The target is an EfeO-type cupredoxin-like domain-containing protein from an Actinomycetes bacterium.

Target sequence: MNQPALTRSPGRASALRRSRLGLGVLAVLLSATFAACGESPDTPSAQYPTTSSTQPAPIAATVLITDGQFDPRSIEIAVGGSVTWKNEDVNPHLIVSATPNVIQSPLIGKAGTYTRTFSSPGEYPYYCTLRNTLKGTVTVR

Starting antibody Fv: VH: QVQLVQSGAEVKKPGASVKVSCKASGYNFNYHLMHWVRQAPGQGLEWMGRILPVGNIIKYAPRLQDRVTMTRDTSTSTVYMELSSLRSEDTAVYYCASDLPYIIYWGQGTTVTVSS VL: DVVMTQSPLSLPVTLGQPASISCKSSQSLDDDFDPDGLNWFQQRPGQSPRRLIYQISERSPGVPDRFSGSGSGTDFTLKISRVEAEDVGVYYCLQEGDDRSLFGQGTRLEIK

Structure prediction before any mutation:
């Protein structure tokens, strides 16, 4: 007999789930590492910035699961690079890719992480199965 | 393609229990939520609960939590909903629904009739 | 207790005319519910329901663009810009939450 002791999680603040429509903290974080960002360094006025297609993709990146969102929602990673999802929500998440068997996490509990290494170039859309309107994309180049 | 095939119609007396099955195919059963929704004759939809097969993570509607039990069998990709202590107002069509991105797939419905 | 209330409950519409259905929560959705988790379902006579709209305003695949959803906070609306004969049925809003989901009571759309 299943017992109804499992009630909703306390302490979940809906206000934290409001809103955030993606904010590319990723771009700022990746450039701060200064890992040879493409054809030229980020030299402000004297050096000409290049398009994103000429910059090397990072070998590691982090996606936060916070306020009911993936932050950043879209990321790029080098072939052979790794992406780590970190759950900052109180509720668990489970991440799968739209293309089967590319991304398939275990249950990621509060403060838990999941790391996946990507060996093939491509675009890998994914979502949380516990809230499948929550979507993101990994681009591997 | 995605299919949800439910068990057949049931006729029960008040006080009995009913267990409805929902066999899934065409997607990764373990990693997607399965919902149960019912609809009494001429009435609207009522959400009964959901289960994530991997990890056996279950939530029940508060109005039903004392009488509903959801289970799954991962080897057969089947979810079960059991409702106990049946009353005449439990007469309804019971649906399973698979919560996939962009589309929700529904079973064909299982009619449960509770009459003396 | 949070309740999702639809209005009107019965909606006779002339073919080709617009239709609008309201769904309102009785309380703030900030605590235990996904503020973006408002869905709209259609149930044609004798059929299982199907989802038309998710995330307040996103159309599911295959849903015609005459259907649109909008709203925020506690007030949400489904609009049909031009009602067609195939649109006859009952429309439900559903508010998703962390521990439960809540249907509205339904709006019956009929051609008059």
């Amino acid at each position: 007999m299943n017992q109804p002791a499992l009630t909703r999680s306390p302490g979940r603040a809906s206000a934290l789930r409001r809103s955030r429509l993606g904010l590319g903290v990723l771009a700022v974080l990746l450039s701060a590492t200064f890992a040879a960002c493409g054809e030229s360094p980020d030299t402000p006025s004297a050096q000409y910035p290049t398009t994103s297609s000429t910059q090397p993709a990072p070998i590691a990146a982090t996606v936060l699961i916070t306020d009911g969102q993936f932050d950043p929602r879209s990321i790029e990673i080098a072939v052979g690079g790794s992406v780590t999802w970190k759950n900052e929500d109180v509720n668990p998440h489970l991440i799968v890719s739209a293309t089967p068997n590319v991304i398939q996490s275990p249950l990621i509990g509060k403060a838990g992480t999941y790391t996946r290494t990507f060996s093939s170039p491509g675009e890998y859309p994914y979502y949380c199965t516990l809230r499948n309107t929550l979507k993101g994309t990994v681009t591997v180049r | 393609q995605v299919q949800l095939v439910q068990s057949g119609a049931e006729v029960k007396k008040p006080g009995a229990s009913v267990k409805v099955s929902c066999k899934a195919s065409g997607y990764n059963f373990n990693y997607h939520l399965m919902h149960w929704v019912r609809q009494a004759p001429g009435q609207g939809l009522e959400w009964m609960g959901r289960i994530l097969p991997v990890g056996n993570i279950i939530k029940y509607a508060p109005r039903l939590q004392d009488r509903v039990t959801m289970t799954r069998d991962t080897s057969t990709s089947t979810v079960y909903m059991e409702l106990s202590s049946l009353r005449s107002e439990d007469t309804a069509v019971y649906y399973c629904a698979s919560d996939l991105p962009y589309i929700i797939y529904w079973g064909q419905g299982t009619t449960v009739t509770v009459s003396s | 207790d949070v309740v999702m209330t639809q209005s009107p409950l019965s909606l006779p519409v002339t073919l080709g005319q617009p239709a609008s259905i309201s769904c309102k929560s009785s309380q703030s959705l900030d605590d235990d519910f996904d503020p973006d988790g408002l869905n709209w379902f259609q149930q044609r006579p004798g059929q299982s329901p199907r989802r038309l709209i998710y995330q307040i305003s996103e159309r599911s695949p295959g849903v015609p663009d005459r259907f649109s959803g909008s709203g925020s906070g506690t007030d949400f609306t489904l609009k049909i810009s031009r009602v067609e004969a195939e649109d006859v049925g009952v429309y439900y809003c559903l508010q998703e939450g962390d521990d439960r989901s809540l249907f509205g009571q339904g709006t019956r759309l009929e051609i008059k």

Every structure and every effect on binding described here was predicted by computation, and none was measured.

## Trial 1: light position 54

The edit L:Y54W made predicted binding stronger. (H: and L: mark the antibody's heavy and light chains, each numbered sequentially; residues without a prefix belong to the target.) Tyrosine at this framework position had only grazed K135, whereas tryptophan lay against N132. The antibody also moved a little, bringing H:Y102 against A98, L:D36 against T133, and L:Q55 into a hydrogen bond with the N132 backbone. The gain may have come from this resettling as much as from the larger ring. This design became the parent sequence, the best so far and the base for further edits.

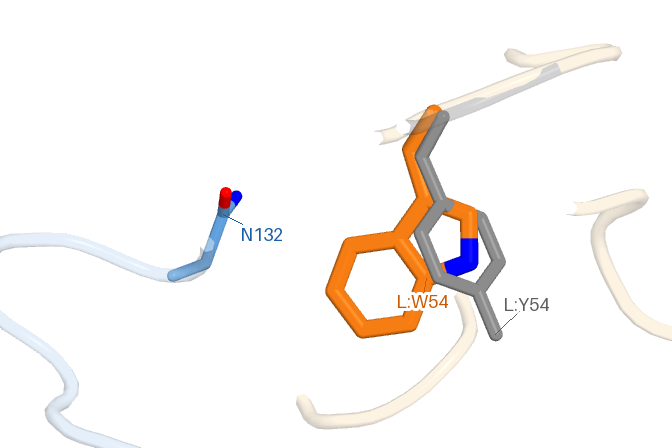
L:Y54W beside target N132, with the old side chain in gray (overlaid on the new pose), the new one in orange and the target in blue. Throughout, dashed lines are the polar contacts of just the one model drawn; the text follows the consensus of the predictions, so the two can differ.

## Trial 2: heavy position 31

H:Y31N, in CDR-H1, was favored by the calculation. The tyrosine had rested against L94 and Q104 and formed a backbone hydrogen bond to T129. Asparagine kept the L94 contact and that bond but gave up Q104, and as the antibody shifted, H:D99 lost its hydrogen bond to N132. These losses did not explain the gain, though the site evidently had no need of a large ring. The edit was kept.

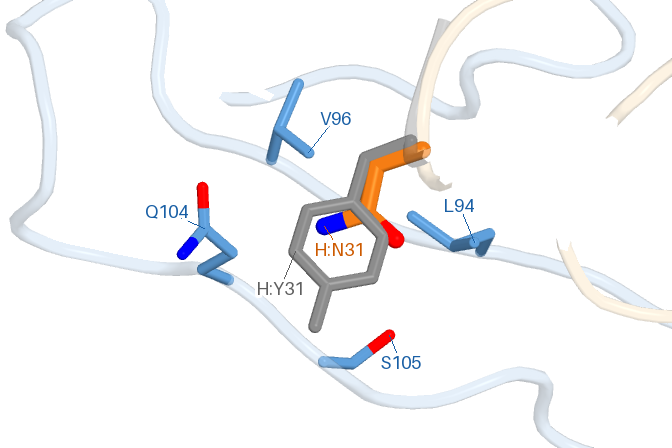
H:Y31N with target L94, V96, Q104 and S105.

## Trial 3: heavy position 32

Next door, H:H32Y strengthened predicted binding. By this stage the histidine only brushed V96, Y127 and T129. With a modest change in pose, tyrosine settled against V96 and T129. Its longer, less polar ring probably covered their methyl groups better. It joined the parent sequence.

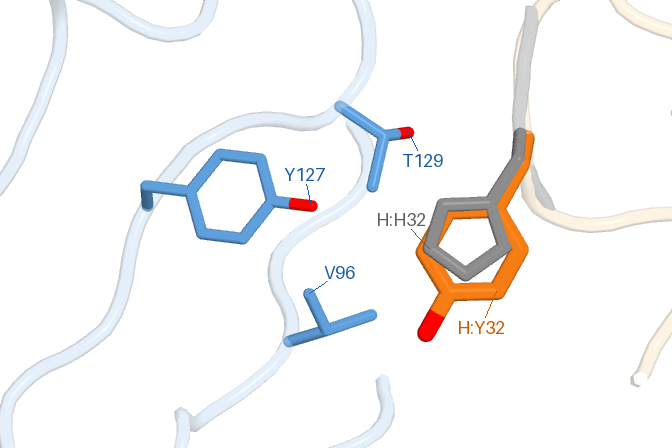
H:H32Y with target V96, Y127 and T129, the old binder overlaid on the new pose.

## Trial 4: light positions 35, 37, 55 and 61

L:P35Q/L:G37N/L:Q55I/L:P61H left predicted binding about the same. In CDR-L2, isoleucine preserved the contact of L:Q55 with T133, but its hydrocarbon side chain could not replace the hydrogen bonds to K135 and the N132 backbone. Meanwhile L:N37, in CDR-L1, hydrogen-bonded to N132 and leaned on T133, which the glycine had hardly reached. L:D36 lost T133, and positions L:35 and L:61 made no lasting contact in either form. Gains and losses may have canceled, and the parent sequence stayed.

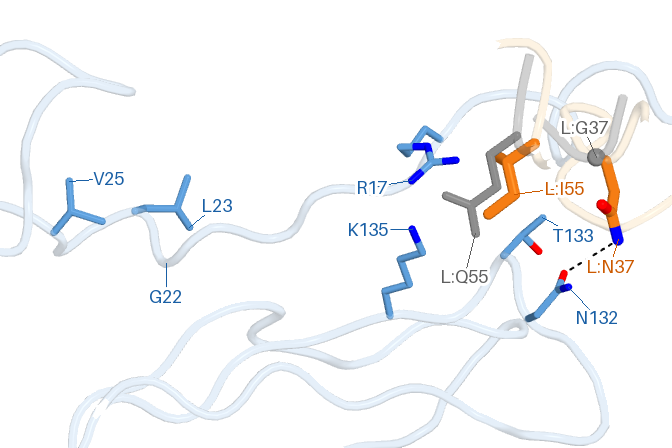
L:Q55I and L:G37N with target residues including N132, T133 and K135.

## Trial 5: light positions 33, 36, 55 and 58

L:F33D/L:D36W/L:Q55T/L:E58F was strongly disfavored by the calculation. The bulky L:W36 lost the aspartate's contact with T133. The shorter L:T55 still touched K135, but without the glutamine's hydrogen bonds or its contact with T133. From positions that had been uninvolved, L:F58 reached P125 and L:D33 skimmed R17 and Q69, with the antibody now bound in a different orientation. Losing hold of N132 and T133 was a plausible cause, but no single edit could be blamed. All were discarded.

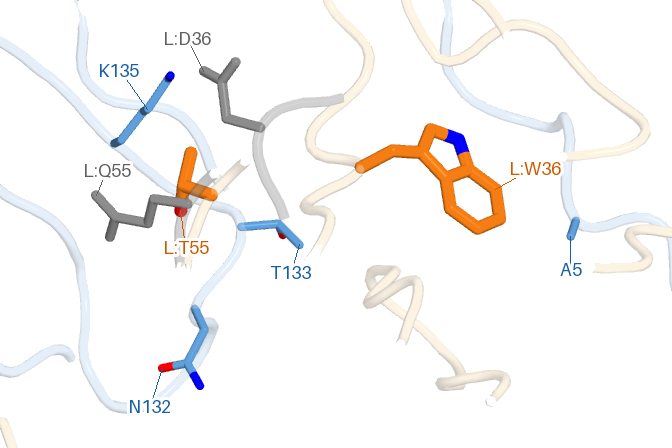
L:D36W and L:Q55T with target residues including N132, T133 and K135, the old binder overlaid on the new pose.

## Trial 6: light positions 31, 34, 36 and 56

With L:D31N/L:D34L/L:D36S/L:I56V, predicted binding was weaker. L:D34, in CDR-L1, had formed a salt bridge with R131 and a hydrogen bond with T133; leucine touched both but could make neither bond. L:S36 retained only a faint contact with T133, L:N31 traded a glancing contact with R18 for a firmer one with R12, and L:V56, like the isoleucine, stayed clear of the target. The antibody bound differently. Stripping acidic side chains from a loop facing arginine may have been costly, and the set was dropped.

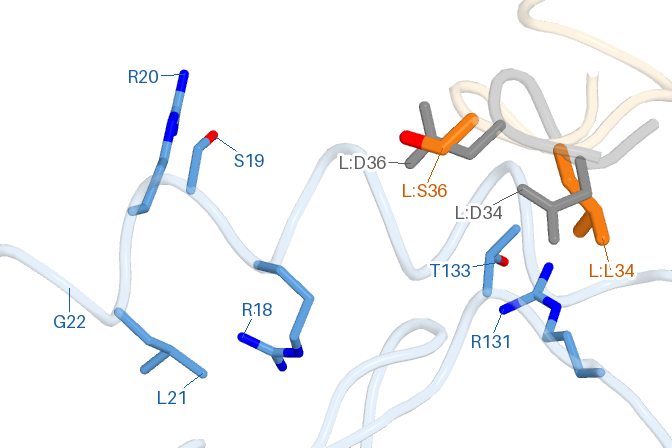
L:D34L and L:D36S with target residues including R18, R131 and T133.

## Trial 7: heavy positions 28 and 57, light positions 30 and 34

The calculation disfavored H:N28Q/H:I57V/L:D30L/L:D34E. L:E34 preserved both the R131 salt bridge and the T133 hydrogen bond, although it no longer nestled against T133. H:V57 met P92 and L107 as isoleucine had, and H:Q28 remained at the fringe of Q104. L:L30 grazed R12 instead of R18, and L:Q55 moved against K135. Such small differences offered no clear explanation, but keeping a negative charge at L:34 was not enough to protect this combination. The parent sequence was retained.

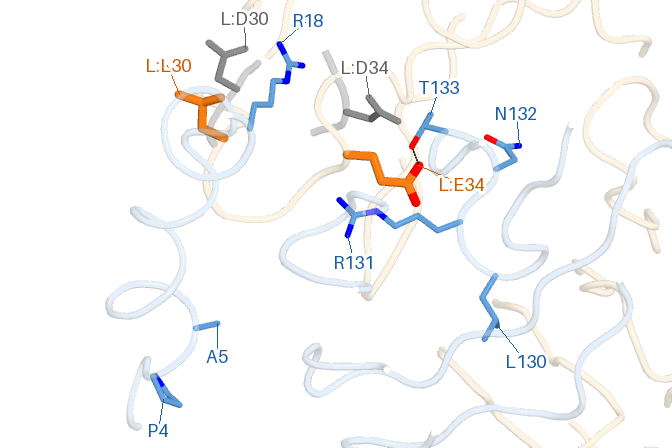
L:D34E and L:D30L with target residues including R18, R131 and T133.

## Trial 8: heavy position 101

H:P101M, in CDR-H3, made no appreciable difference to predicted binding. Proline had sat against Y127, and the longer, flexible methionine reached T129 and N132 as well. H:D99 recovered its hydrogen bond to N132, while L:W54 met Y127 and L:Q55 pressed against K135. A fuller interface was therefore not automatically a better one, and the edit was not adopted here.

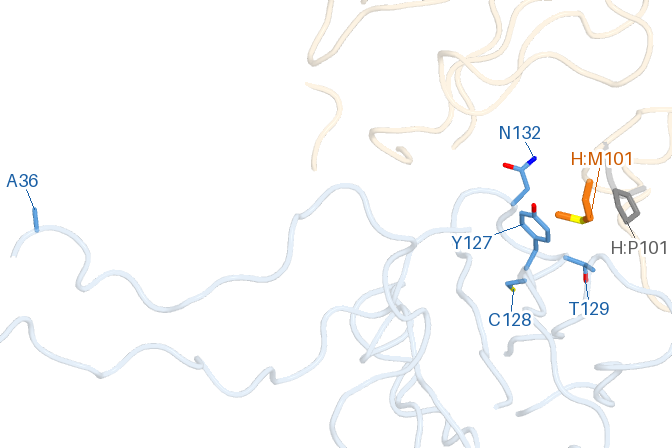
H:P101M with target residues including Y127, T129 and N132.

## Trial 9: light position 100

Predicted binding was essentially unchanged by L:R100Y, in CDR-L3. The arginine had had no stable partner, and tyrosine found T7, near the target's N-terminus. A small movement also brought H:I57 against L130 and L:Q55 against K135. These additions apparently counted for little, and the parent sequence stood.

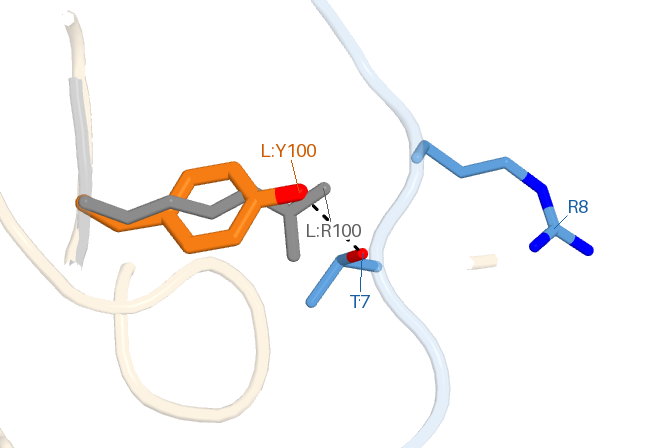
L:R100Y with target T7 and R8, the old binder overlaid on the new pose.

## Trial 10: heavy position 102

The calculation was indifferent to H:Y102N. This CDR-H3 tyrosine now only skimmed A98, and asparagine made no persistent contact. Although the antibody took up a different pose, the ring seemed dispensable. The edit was set aside.

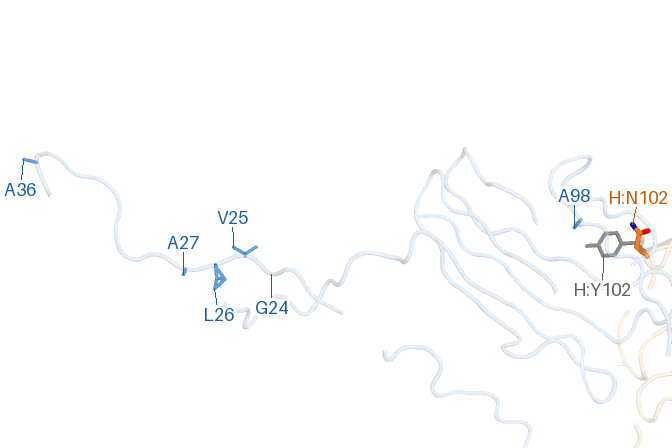
H:Y102N with target residues including V25, L26 and A98.

## Trial 11: light position 56

L:I56Y neither strengthened nor weakened predicted binding to any clear degree. Neither side chain at this CDR-L2 position engaged the target consistently, so the added ring presumably had no surface to cover. Isoleucine stayed.

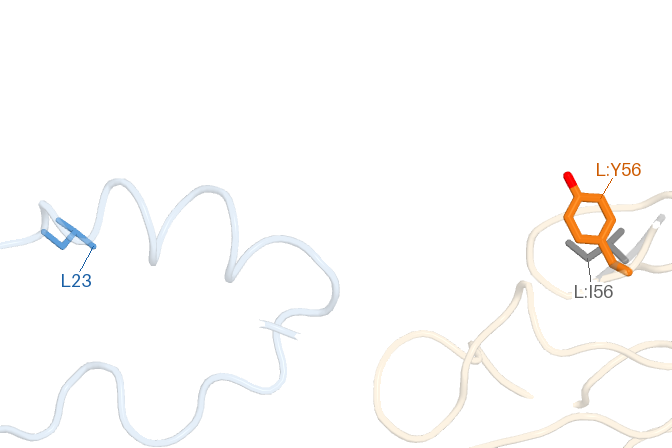
L:I56Y with target L23.

## Trial 12: heavy position 50, light positions 34, 55 and 61

H:R50F/L:D34S/L:Q55I/L:P61Y made predicted binding much weaker. Serine at L:34 kept the hydrogen bond to T133 but lost R131 entirely. L:I55 again touched T133 without bonding to N132 or K135. H:F50, in CDR-H2, lost the arginine's slight contact with L130, which H:I57 now reached, and L:61 remained uninvolved.

L:Q55I had been tolerated in trial 4, where L:N37 bonded to N132 and the salt bridge residue L:D34 was left intact. Here, losing polar bonds at both L:34 and L:55 may have been too much, though H:R50F could also have contributed. None of these edits was kept.

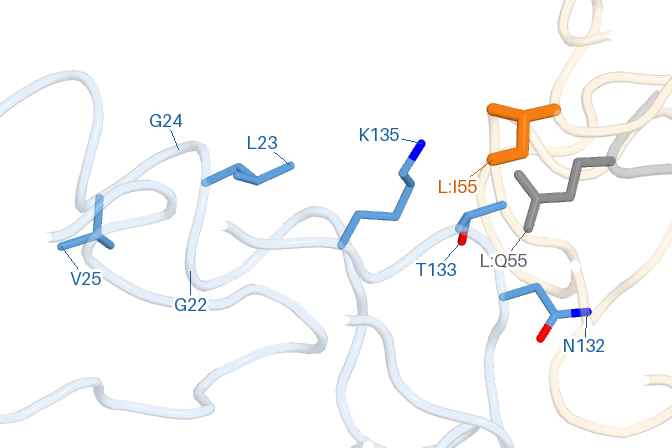
L:Q55I with target residues including N132, T133 and K135.

## Trial 13: light position 32

After L:D32G, predicted binding stayed about level. Neither aspartate nor glycine had a regular partner on the target, suggesting that not every acidic residue in CDR-L1 mattered. The parent sequence was left as it was.

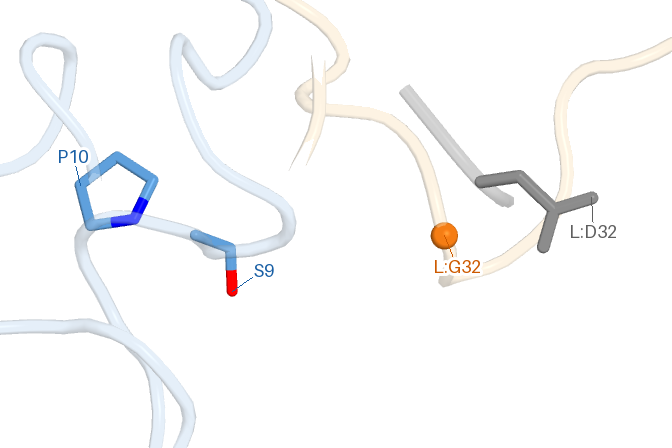
L:D32G with target S9 and P10.

## Trial 14: heavy positions 101 and 102, light positions 54 and 100

H:P101M/H:Y102P/L:W54Y/L:R100Y was favored by the calculation. Methionine added N132 to the Y127 contact that proline had made, and H:D99 regained its hydrogen bond to N132. Restoring tyrosine at L:54 removed the tryptophan's contact with N132, H:P102 gave up the faint touch on A98, and L:Y100 had no lasting partner.

H:P101M and L:R100Y had each been neutral alone, and the other two edits had not been tested singly on this parent sequence, so the credit belonged to the combination. Perhaps methionine took over at N132 from tryptophan while the relocated proline reshaped CDR-H3. All four edits were kept.

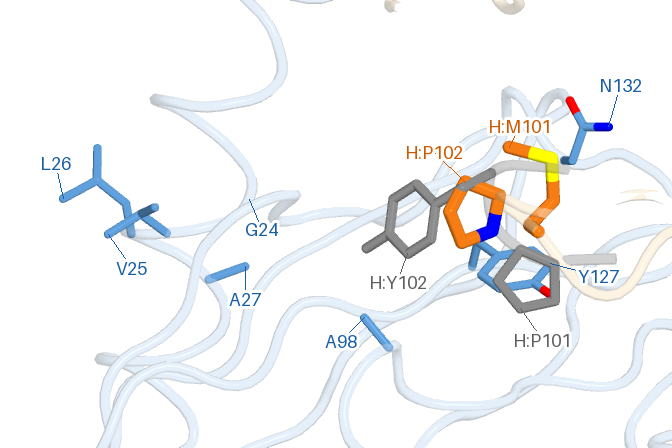
H:P101M and H:Y102P with target residues including A98, Y127 and N132.

## The resulting design

The best design came from trial 14 and carried H:Y31N/H:H32Y/H:P101M/H:Y102P/L:R100Y relative to the start. Its predicted binding was far stronger than the starting antibody's, and its interface was modeled with confidence.

Final sequence: VH: QVQLVQSGAEVKKPGASVKVSCKASGYNFNNYLMHWVRQAPGQGLEWMGRILPVGNIIKYAPRLQDRVTMTRDTSTSTVYMELSSLRSEDTAVYYCASDLMPIIYWGQGTTVTVSS VL: DVVMTQSPLSLPVTLGQPASISCKSSQSLDDDFDPDGLNWFQQRPGQSPRRLIYQISERSPGVPDRFSGSGSGTDFTLKISRVEAEDVGVYYCLQEGDDYSLFGQGTRLEIK

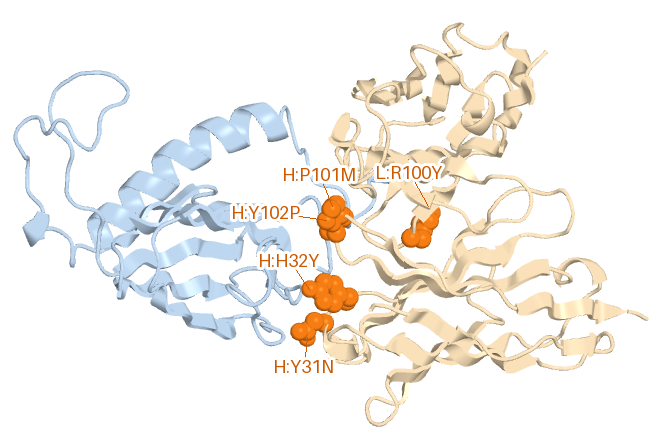
The whole final complex, with the target in pale blue, the binder in pale orange and the side chains that differ from the start as orange spheres.

## What this target wants

The predictions favored a heavy chain that covered the target's nonpolar surface: leucines at H:33 and H:52 against L130, isoleucine at H:57 against P92 and L107, and methionine at H:101 against Y127 and N132. The clearest individual preferences retained were in CDR-H1, with a compact asparagine at H:31 beside L94 and a tyrosine at H:32 over V96 and T129.

Along the stretch from R131 to K135, the favored design supplied polar partners. Aspartate at L:34 paired with R131 and hydrogen-bonded to T133, L:D36 lay against T133, H:D99 bonded to N132, and glutamine at L:55 bonded to N132 and K135.

The predictions argued for caution in replacing L:D34 or L:D36, or in removing the hydrogen bonds of L:Q55 without a substitute, although that evidence came entirely from grouped edits. They also offered little reward for isolated edits at the margins, such as L:32, L:56 and L:100, or for extra contacts that left the overall fit no better.